# Fitting an antibody to the tryptophan face of a glutaredoxin

A tryptophan, just ahead of a cysteine-histidine-leucine-cysteine motif, marks this site on a glutaredoxin from Pseudomonadota. The binder is an antibody Fv. All structures and binding outcomes here are computational predictions and were not measured.

Target: MFTLYGRGWCHLCDDMRDALAPLAAEFGVAVDHVDIDADPALVARYDEDVPVLLLDGVEVCRHRFDGAKVRAALALRR

Starting design: VH: QVQLQQSGPELVRPGASVKMSCKASGYTFTDYYMHWVKQRPGQALEWIGMIYPFDESTTLNQKFRGKATLNVDKSSNTAYMQLSSLTSEDSAVYYCARSVSYLKYWGQGTTLTVSS VL: DIQMTQSPASLSASVGETVTITCRASENIGFALTWYQQKQGKSPQLLVYNANYLYEGVPSRFSGSGSGTQFSLKINSLQPEDFGGYFCQHMNRYIITFGGGTKLEVK

Predicted complex (target, then binder):
Amino acid sequence: MFTLYGRGWCHLCDDMRDALAPLAAEFGVAVDHVDIDADPALVARYDEDVPVLLLDGVEVCRHRFDGAKVRAALALRR
Amino acid sequence: QVQLQQSGPELVRPGASVKMSCKASGYTFTDYYMHWVKQRPGQALEWIGMIYPFDESTTLNQKFRGKATLNVDKSSNTAYMQLSSLTSEDSAVYYCARSVSYLKYWGQGTTLTVSS
Amino acid sequence: DIQMTQSPASLSASVGETVTITCRASENIGFALTWYQQKQGKSPQLLVYNANYLYEGVPSRFSGSGSGTQFSLKINSLQPEDFGGYFCQHMNRYIITFGGGTKLEVK
């Protein structure tokens, strides 16, 4: 399962979300979209480092979508 | 620690152009949007536009199209704004600011005076 | 384009008073509203983000509230250092819009 840490009204977060959607659908992997502003601990941890993308709890990329890294992480999932 | 250091004050004549800079340090320059904001004395802030240093893509407020041009130099971690065809209406303080969702870090401002 | 209408444009108050500044969005922006303080001759400083989250180090006498189209910044028990400029800001994927600002002056 992907976890995408982001926040509202965040250009990079919107771009990451848009780029991830078709790849997640292609591989049939669910995406948990987490707004860090709902949890003070997440704000303390990530703040302006969002978006942060995890696959099965392991960070894959942040700030920008990295298709090569995401596909590499999916390939190791089996 | 994040710092945005802007170039010094400018005194220019009407009709000229000016280029001001915003040097970034303490973070990865290409990972964040850089914004430019205008403030005339005693007046509200006006958003000029933004540039994403990673791919150099720009978005300008329609009011500033033809007036402002945004650029970056990734090798020096510096954002630039050029203002053209200057008039007295362009006399203002100009700020750079870094964002993700809000403008957390601001430069100290560059004062532009357009005077005959 | 989203427009932000801030009021009042200026406000006179004494130390120890409580004041409220308002900002209205031309359309529903959820909680995507930020408040800044700007002291004369200085760059803006972040006070409140996401409508009601107090930025680190900002005194607890400041509070933000509201959602949708109506937002407020409240300052309880004004201190001498609180006089200056205040403005709201909204950002979406494509644009930033600032409110017109409020100048808070000592009476």

Numbering runs sequentially along each chain. Binder residues are marked heavy-chain or light-chain; the others are the target's. Each round edits the current lead, initially the starting design, and is compared with it.

## Arg64 and the acidic patches

Problem: In round 1, what comes of heavy-chain D31S/F54E? The aspartate packs on His63 and forms a salt bridge with Arg64, which the phenylalanine also touches.

Solution: The pair is expected to hurt. The variant cannot be placed reliably, so its contacts are unknown. Removing two partners of Arg64 may be the cause.

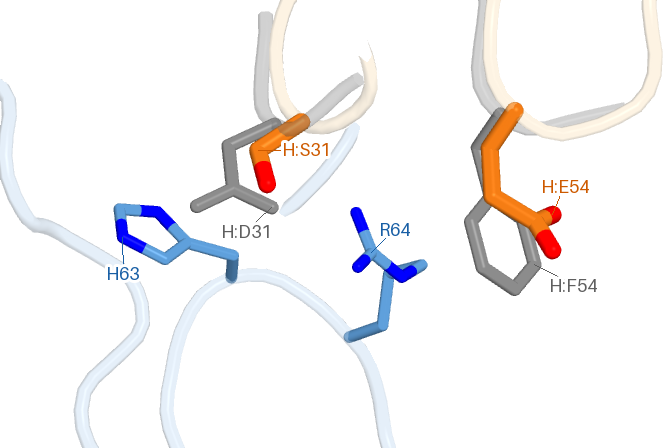
Heavy-chain D31S/F54E near His63 and Arg64, overlaid on the earlier pose, with old side chains gray, new ones orange and target residues blue. Dashes in these pictures mark polar contacts in a single prediction; the text goes by what most predictions agree on, which may be fewer bonds.

Problem: Round 2 combines heavy-chain Y102F with light-chain N50R. The tyrosine packs on Arg7 and hydrogen-bonds to Asp47; the asparagine grazes Asp37. How does binding respond?

Solution: The variant is predicted to bind far more tightly and becomes the current lead. The phenylalanine only brushes Arg7 and Glu48, while the arginine forms salt bridges with Asp35 and Asp37. A long cation suits that acidic pair and plausibly drives the gain, though neither edit is tested alone.

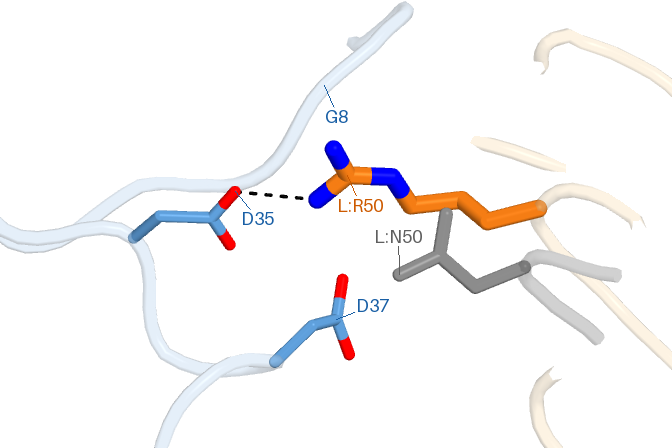
Light-chain N50R with Gly8, Asp35 and Asp37.

Problem: What about light-chain A32P/N92R in round 3? The alanine rests on Trp9, and the asparagine makes a backbone hydrogen bond with His11.

Solution: Predicted binding hardly moves, so the lead stays. Proline still meets Trp9, but arginine finds no lasting partner. Light-chain Tyr94 picks up His11, perhaps offsetting small losses elsewhere.

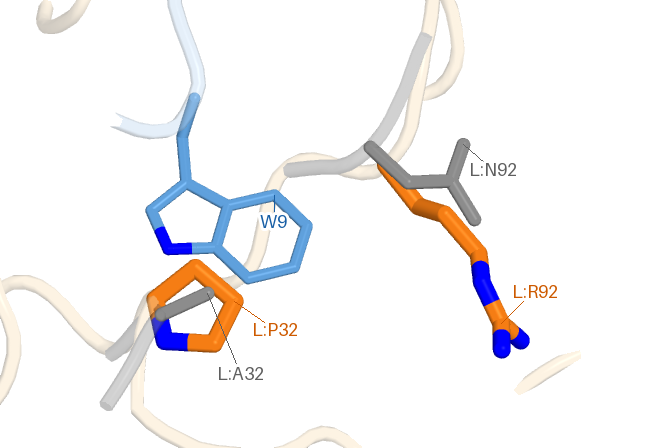
Light-chain A32P/N92R with Trp9.

Problem: Round 4 replaces two tyrosines, through heavy-chain Y52L and light-chain Y49I. The first packs on Leu12 and Arg64 and hydrogen-bonds to the latter; the second skims Arg7, Asp37 and Val43. What follows?

Solution: The calculation strongly disfavors the pair. Leucine keeps Leu12 but loses Arg64, and isoleucine only grazes Arg7. These aliphatic side chains probably lack the reach and hydroxyl that suit such polar surroundings.

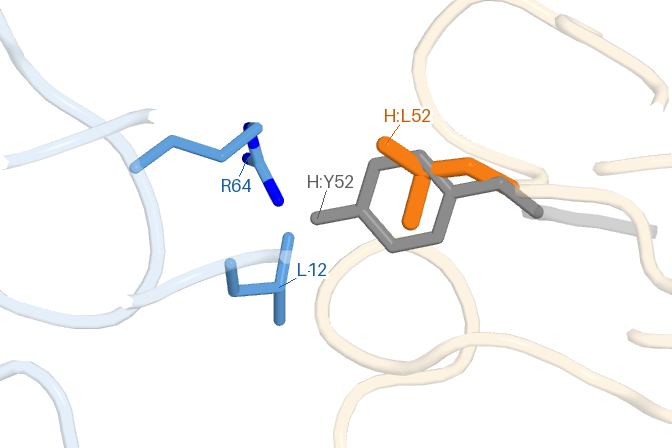
Heavy-chain Y52L with Leu12 and Arg64.

Problem: How does heavy-chain F54Y/K104N fare in round 5? The phenylalanine lies against Arg64, while the lysine pairs with Asp47 and packs on Glu48.

Solution: It is predicted to bind worse. Tyrosine preserves the Arg64 packing, but asparagine trades the salt bridge for a hydrogen bond to Glu48. Losing a positive charge beside this acidic loop is the likelier cost.

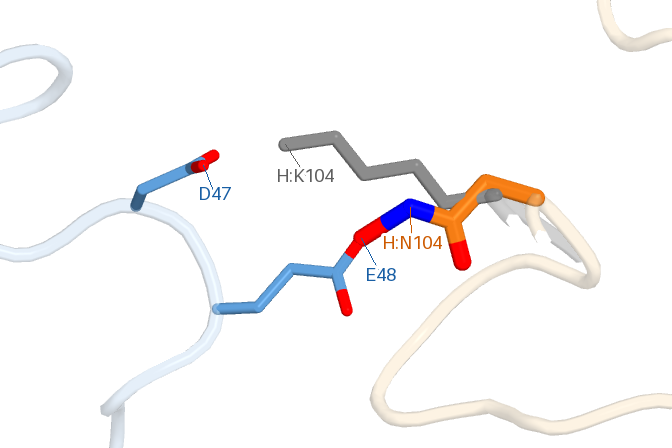
Heavy-chain K104N with Asp47 and Glu48.

## The Glu48 loop and Trp9

Problem: Round 6 brings heavy-chain V100K and light-chain F31N. The valine packs on Cys10 and Glu48, and the phenylalanine has only glancing contact with Trp9. What is the effect?

Solution: These edits are expected to help, and both carry forward. Lysine reaches Leu12 and hydrogen-bonds to His63 and the backbones of Glu48 and Val50; asparagine hydrogen-bonds to Trp9. Light-chain Tyr49 also engages Arg7 and Asp37. Both new residues seem to satisfy polar groups that hydrophobic side chains cannot, so the credit cannot be divided.

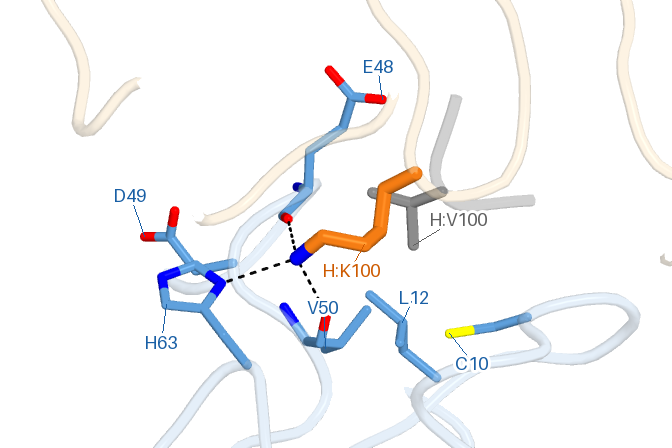
Heavy-chain V100K with Cys10, Leu12, Glu48, Asp49, Val50 and His63.

Problem: Round 7 makes light-chain Y55L, at a tyrosine that just brushes Asp47. Does it matter?

Solution: The edit is favored by the calculation and joins the current lead. Leucine has no persistent contact with the target, so the contacts do not explain the gain.

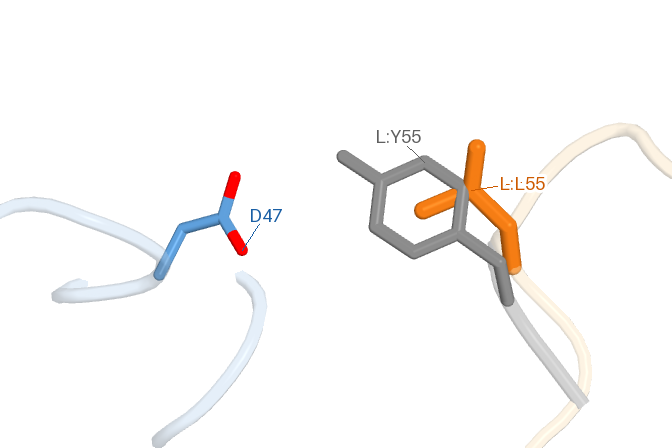
Light-chain Y55L with Asp47.

Problem: In round 8, what do heavy-chain F102I and light-chain A32L do? In the current lead the phenylalanine packs on Arg7 and the alanine on Trp9.

Solution: Predicted binding is much weaker. Isoleucine leaves Arg7 and merely skims Trp9 and Glu48. Leucine still packs on Trp9, but the hydrogen bonds from light-chain Asn31 to Trp9 and light-chain Arg93 to His11 disappear. Crowding at the tryptophan, the missing ring beside Arg7, or both could be responsible.

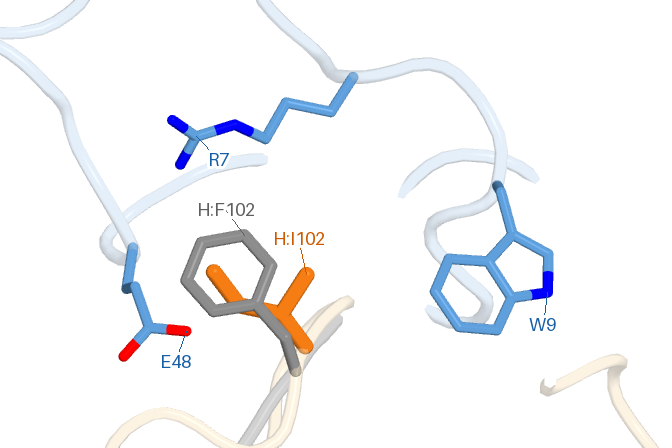
Heavy-chain F102I with Arg7, Trp9 and Glu48.

## The His11 helix

Problem: Round 9 pairs heavy-chain F54Y with light-chain R93L. The phenylalanine touches Arg64. The arginine packs on His11, makes a backbone hydrogen bond with it and forms a salt bridge with Asp15. What changes?

Solution: The calculation finds little difference, and the lead is unchanged. Tyrosine stays on Arg64, and leucine keeps both His11 contacts. The lost Asp15 salt bridge therefore appears dispensable.

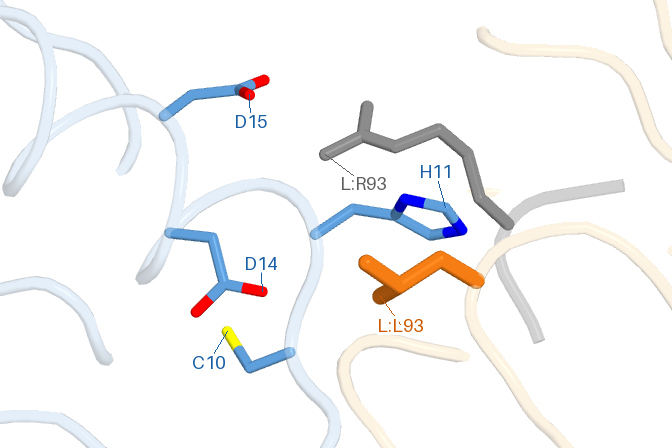
Light-chain R93L with Cys10, His11, Asp14 and Asp15.

Problem: What of light-chain Y53N/R93S in round 10? The tyrosine packs on Asp37, and the arginine holds His11 and Asp15.

Solution: This variant is predicted to bind more weakly. Asparagine hardly reaches Asp37, and serine hardly reaches His11. Both may be too short to preserve the packing.

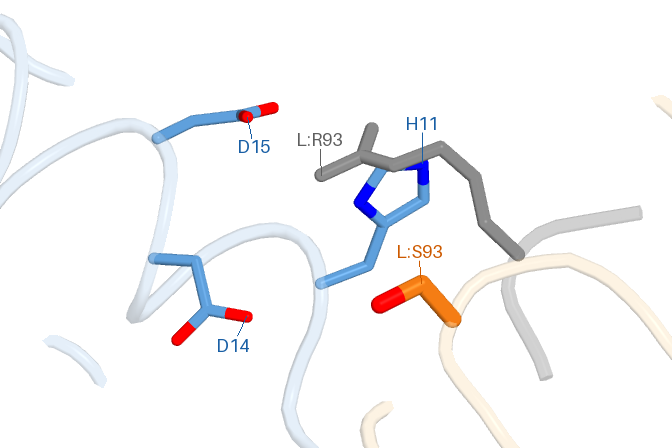
Light-chain R93S with His11, Asp14 and Asp15.

Problem: Round 11 tries heavy-chain R98K with light-chain R93G. The first arginine pairs with Glu48, the second with Asp15 while also holding His11. How do they fare?

Solution: The calculation disfavors them. Lysine keeps the Glu48 salt bridge, whereas glycine nearly loses touch with His11. Together with the leucine and serine variants, this suggests that light-chain position 93 needs bulk more than charge, although each came with a second edit.

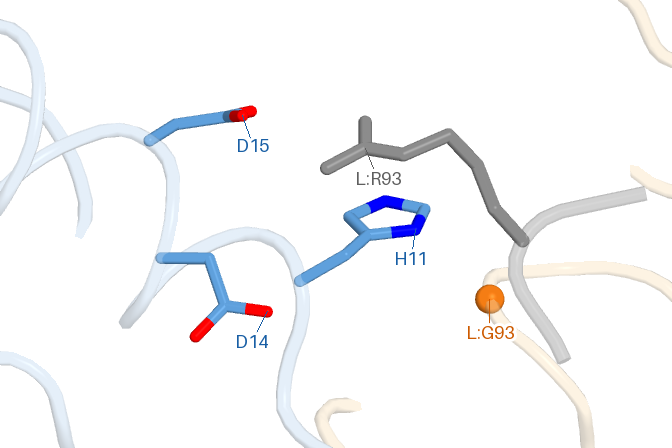
Light-chain R93G with His11, Asp14 and Asp15.

## The His63 and Asp37 flanks

Problem: What does heavy-chain D31V/S101V do in round 12? The aspartate packs on and hydrogen-bonds to His63 and pairs with Arg64; the serine touches Arg7 and Cys10.

Solution: Binding is predicted to stay about level, and neither edit is kept. The first valine packs on His63 and Arg64, and the second adds Trp9 to the serine's contacts. Extra packing may balance the lost polar bonds, including one from the heavy-chain Thr30 backbone to Arg64.

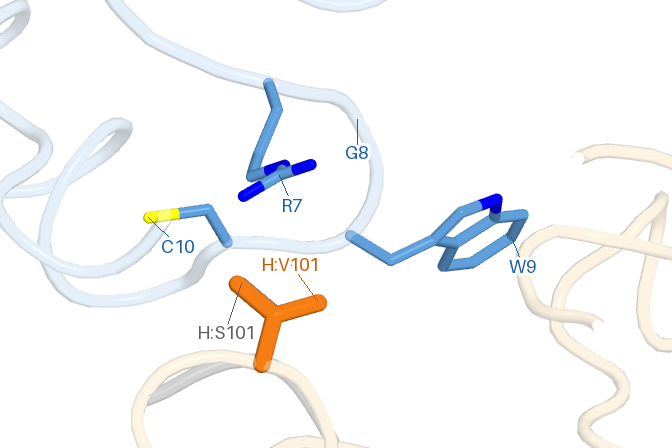
Heavy-chain S101V with Arg7, Gly8, Trp9 and Cys10.

Problem: Round 13 tests heavy-chain F54Y alone, where the phenylalanine rests on Arg64. Does a hydroxyl make a difference?

Solution: The edit is neutral in the calculation and is not adopted. Either ring packs on Arg64. This points to heavy-chain K104N as the cost in round 5, although the lead has since changed.

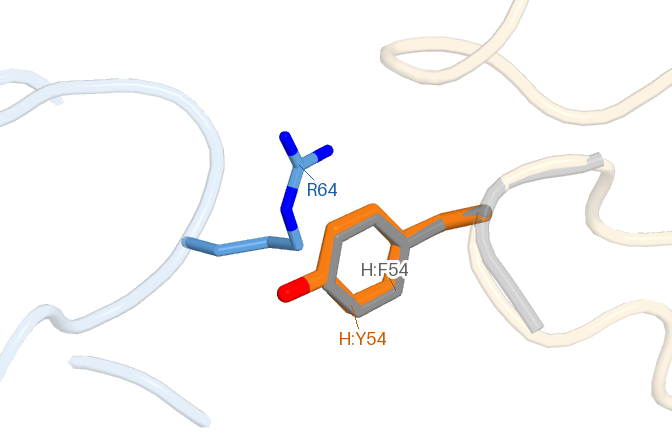
Heavy-chain F54Y with Arg64.

Problem: What happens with light-chain Y49E in round 14? This framework tyrosine now hydrogen-bonds to Arg7 and Asp37 and packs on the latter.

Solution: It is expected to hurt badly. Glutamate only grazes Arg7, while light-chain Asn31 loses its bond to Trp9 and light-chain Tyr53 its packing on Asp37. The ring probably supports this whole patch, and a negative charge near Asp37 may add repulsion.

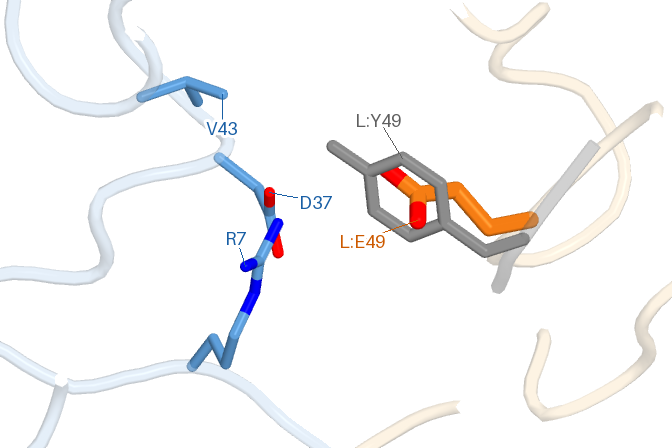
Light-chain Y49E with Arg7, Asp37 and Val43.

Problem: Round 15 makes heavy-chain Y32F and light-chain R50N. The tyrosine packs on Glu48 and His63 and hydrogen-bonds to Asp49 and the Glu48 backbone; the arginine pairs with Asp35 and Asp37. What results?

Solution: The design is predicted to bind worse. Phenylalanine keeps the packing without the hydrogen bonds, and asparagine bonds to the Gly8 backbone instead of the aspartates. Either loss of a partner for acidic residues could account for the drop.

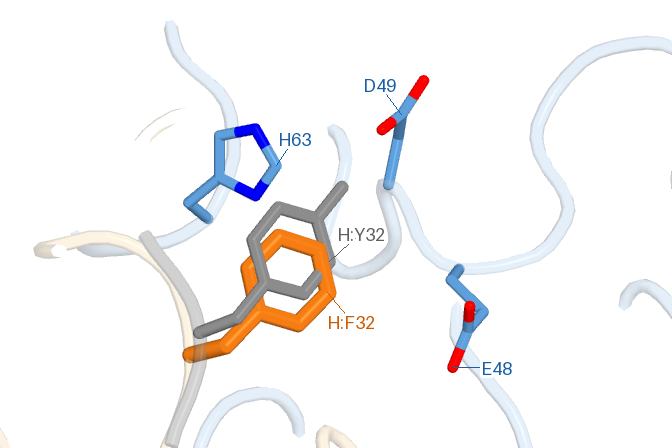
Heavy-chain Y32F with Glu48, Asp49 and His63.

Problem: In round 16, what do heavy-chain R98N and light-chain N31Y bring? The arginine forms a salt bridge with Glu48, and the asparagine hydrogen-bonds to Trp9.

Solution: The pair is heavily disfavored by the calculation. The new asparagine has no stable partner, and tyrosine only brushes Asp37. Heavy-chain Asp31 also lets go of His63. Losing both original bonds may unsettle the wider interface, even though heavy-chain Lys104 now pairs with Glu48.

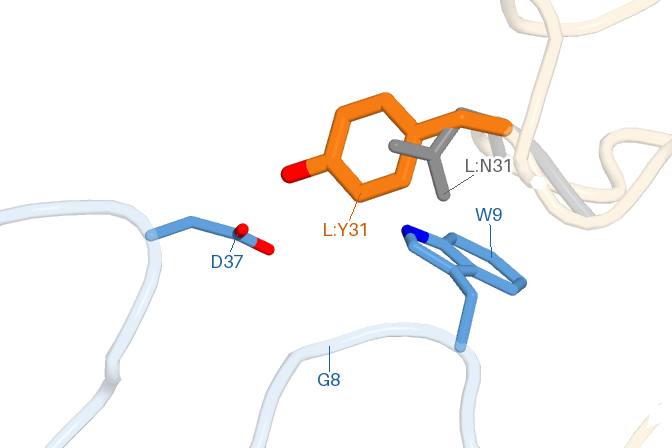
Light-chain N31Y with Gly8, Trp9 and Asp37, the old binder overlaid on the new pose.

## The whole interface

The best design is the lead from round 7, carrying heavy-chain V100K/Y102F and light-chain F31N/N50R/Y55L. It is predicted to bind far better than the starting design, with a confidently modelled interface.

Final design: VH: QVQLQQSGPELVRPGASVKMSCKASGYTFTDYYMHWVKQRPGQALEWIGMIYPFDESTTLNQKFRGKATLNVDKSSNTAYMQLSSLTSEDSAVYYCARSKSFLKYWGQGTTLTVSS VL: DIQMTQSPASLSASVGETVTITCRASENIGNALTWYQQKQGKSPQLLVYRANYLLEGVPSRFSGSGSGTQFSLKINSLQPEDFGGYFCQHMNRYIITFGGGTKLEVK

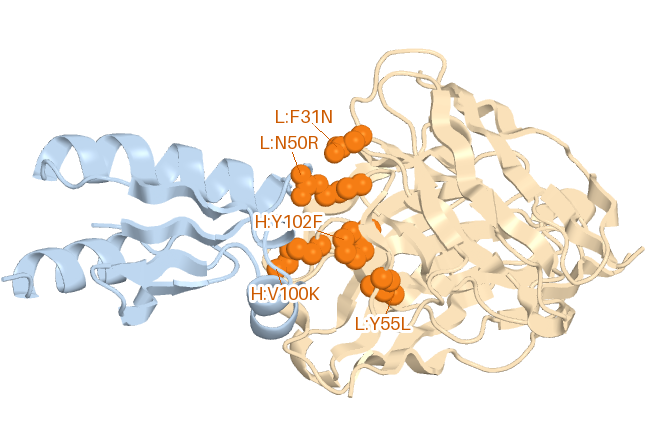
The final complex, with the target pale blue, the binder pale orange and side chains that differ from the start as orange spheres.

The predictions favor positive charge facing the target's acidic patches: light-chain Arg50 at Asp35 and Asp37, and heavy-chain Arg98 and Lys104 at Glu48 and Asp47. Heavy-chain Lys100 adds hydrogen bonds to the loop backbone and His63.

They also favor tyrosines that both pack and hydrogen-bond: light-chain Tyr49 at Arg7 and Asp37, heavy-chain Tyr52 at Arg64, and heavy-chain Tyr32 at Glu48 and Asp49. Either phenylalanine or tyrosine serves at heavy-chain 54, and heavy-chain Phe102 covers Arg7. Trp9 appears to suit a small polar residue at light-chain 31 and a compact one at light-chain 32. His11 seems to want a sizeable side chain at light-chain 93, charged or not. Light-chain Leu55 is preferred for reasons the contacts leave open.

The calculations argue against an acid at light-chain 49, neutralizing the cations at light-chain 50 and heavy-chain 98 and 104, swapping the contacting rings for aliphatic side chains, and shrinking the residue over His11. Because most edits come in pairs, the evidence for individual positions is firmest at light-chain 49 and 55 and heavy-chain 54.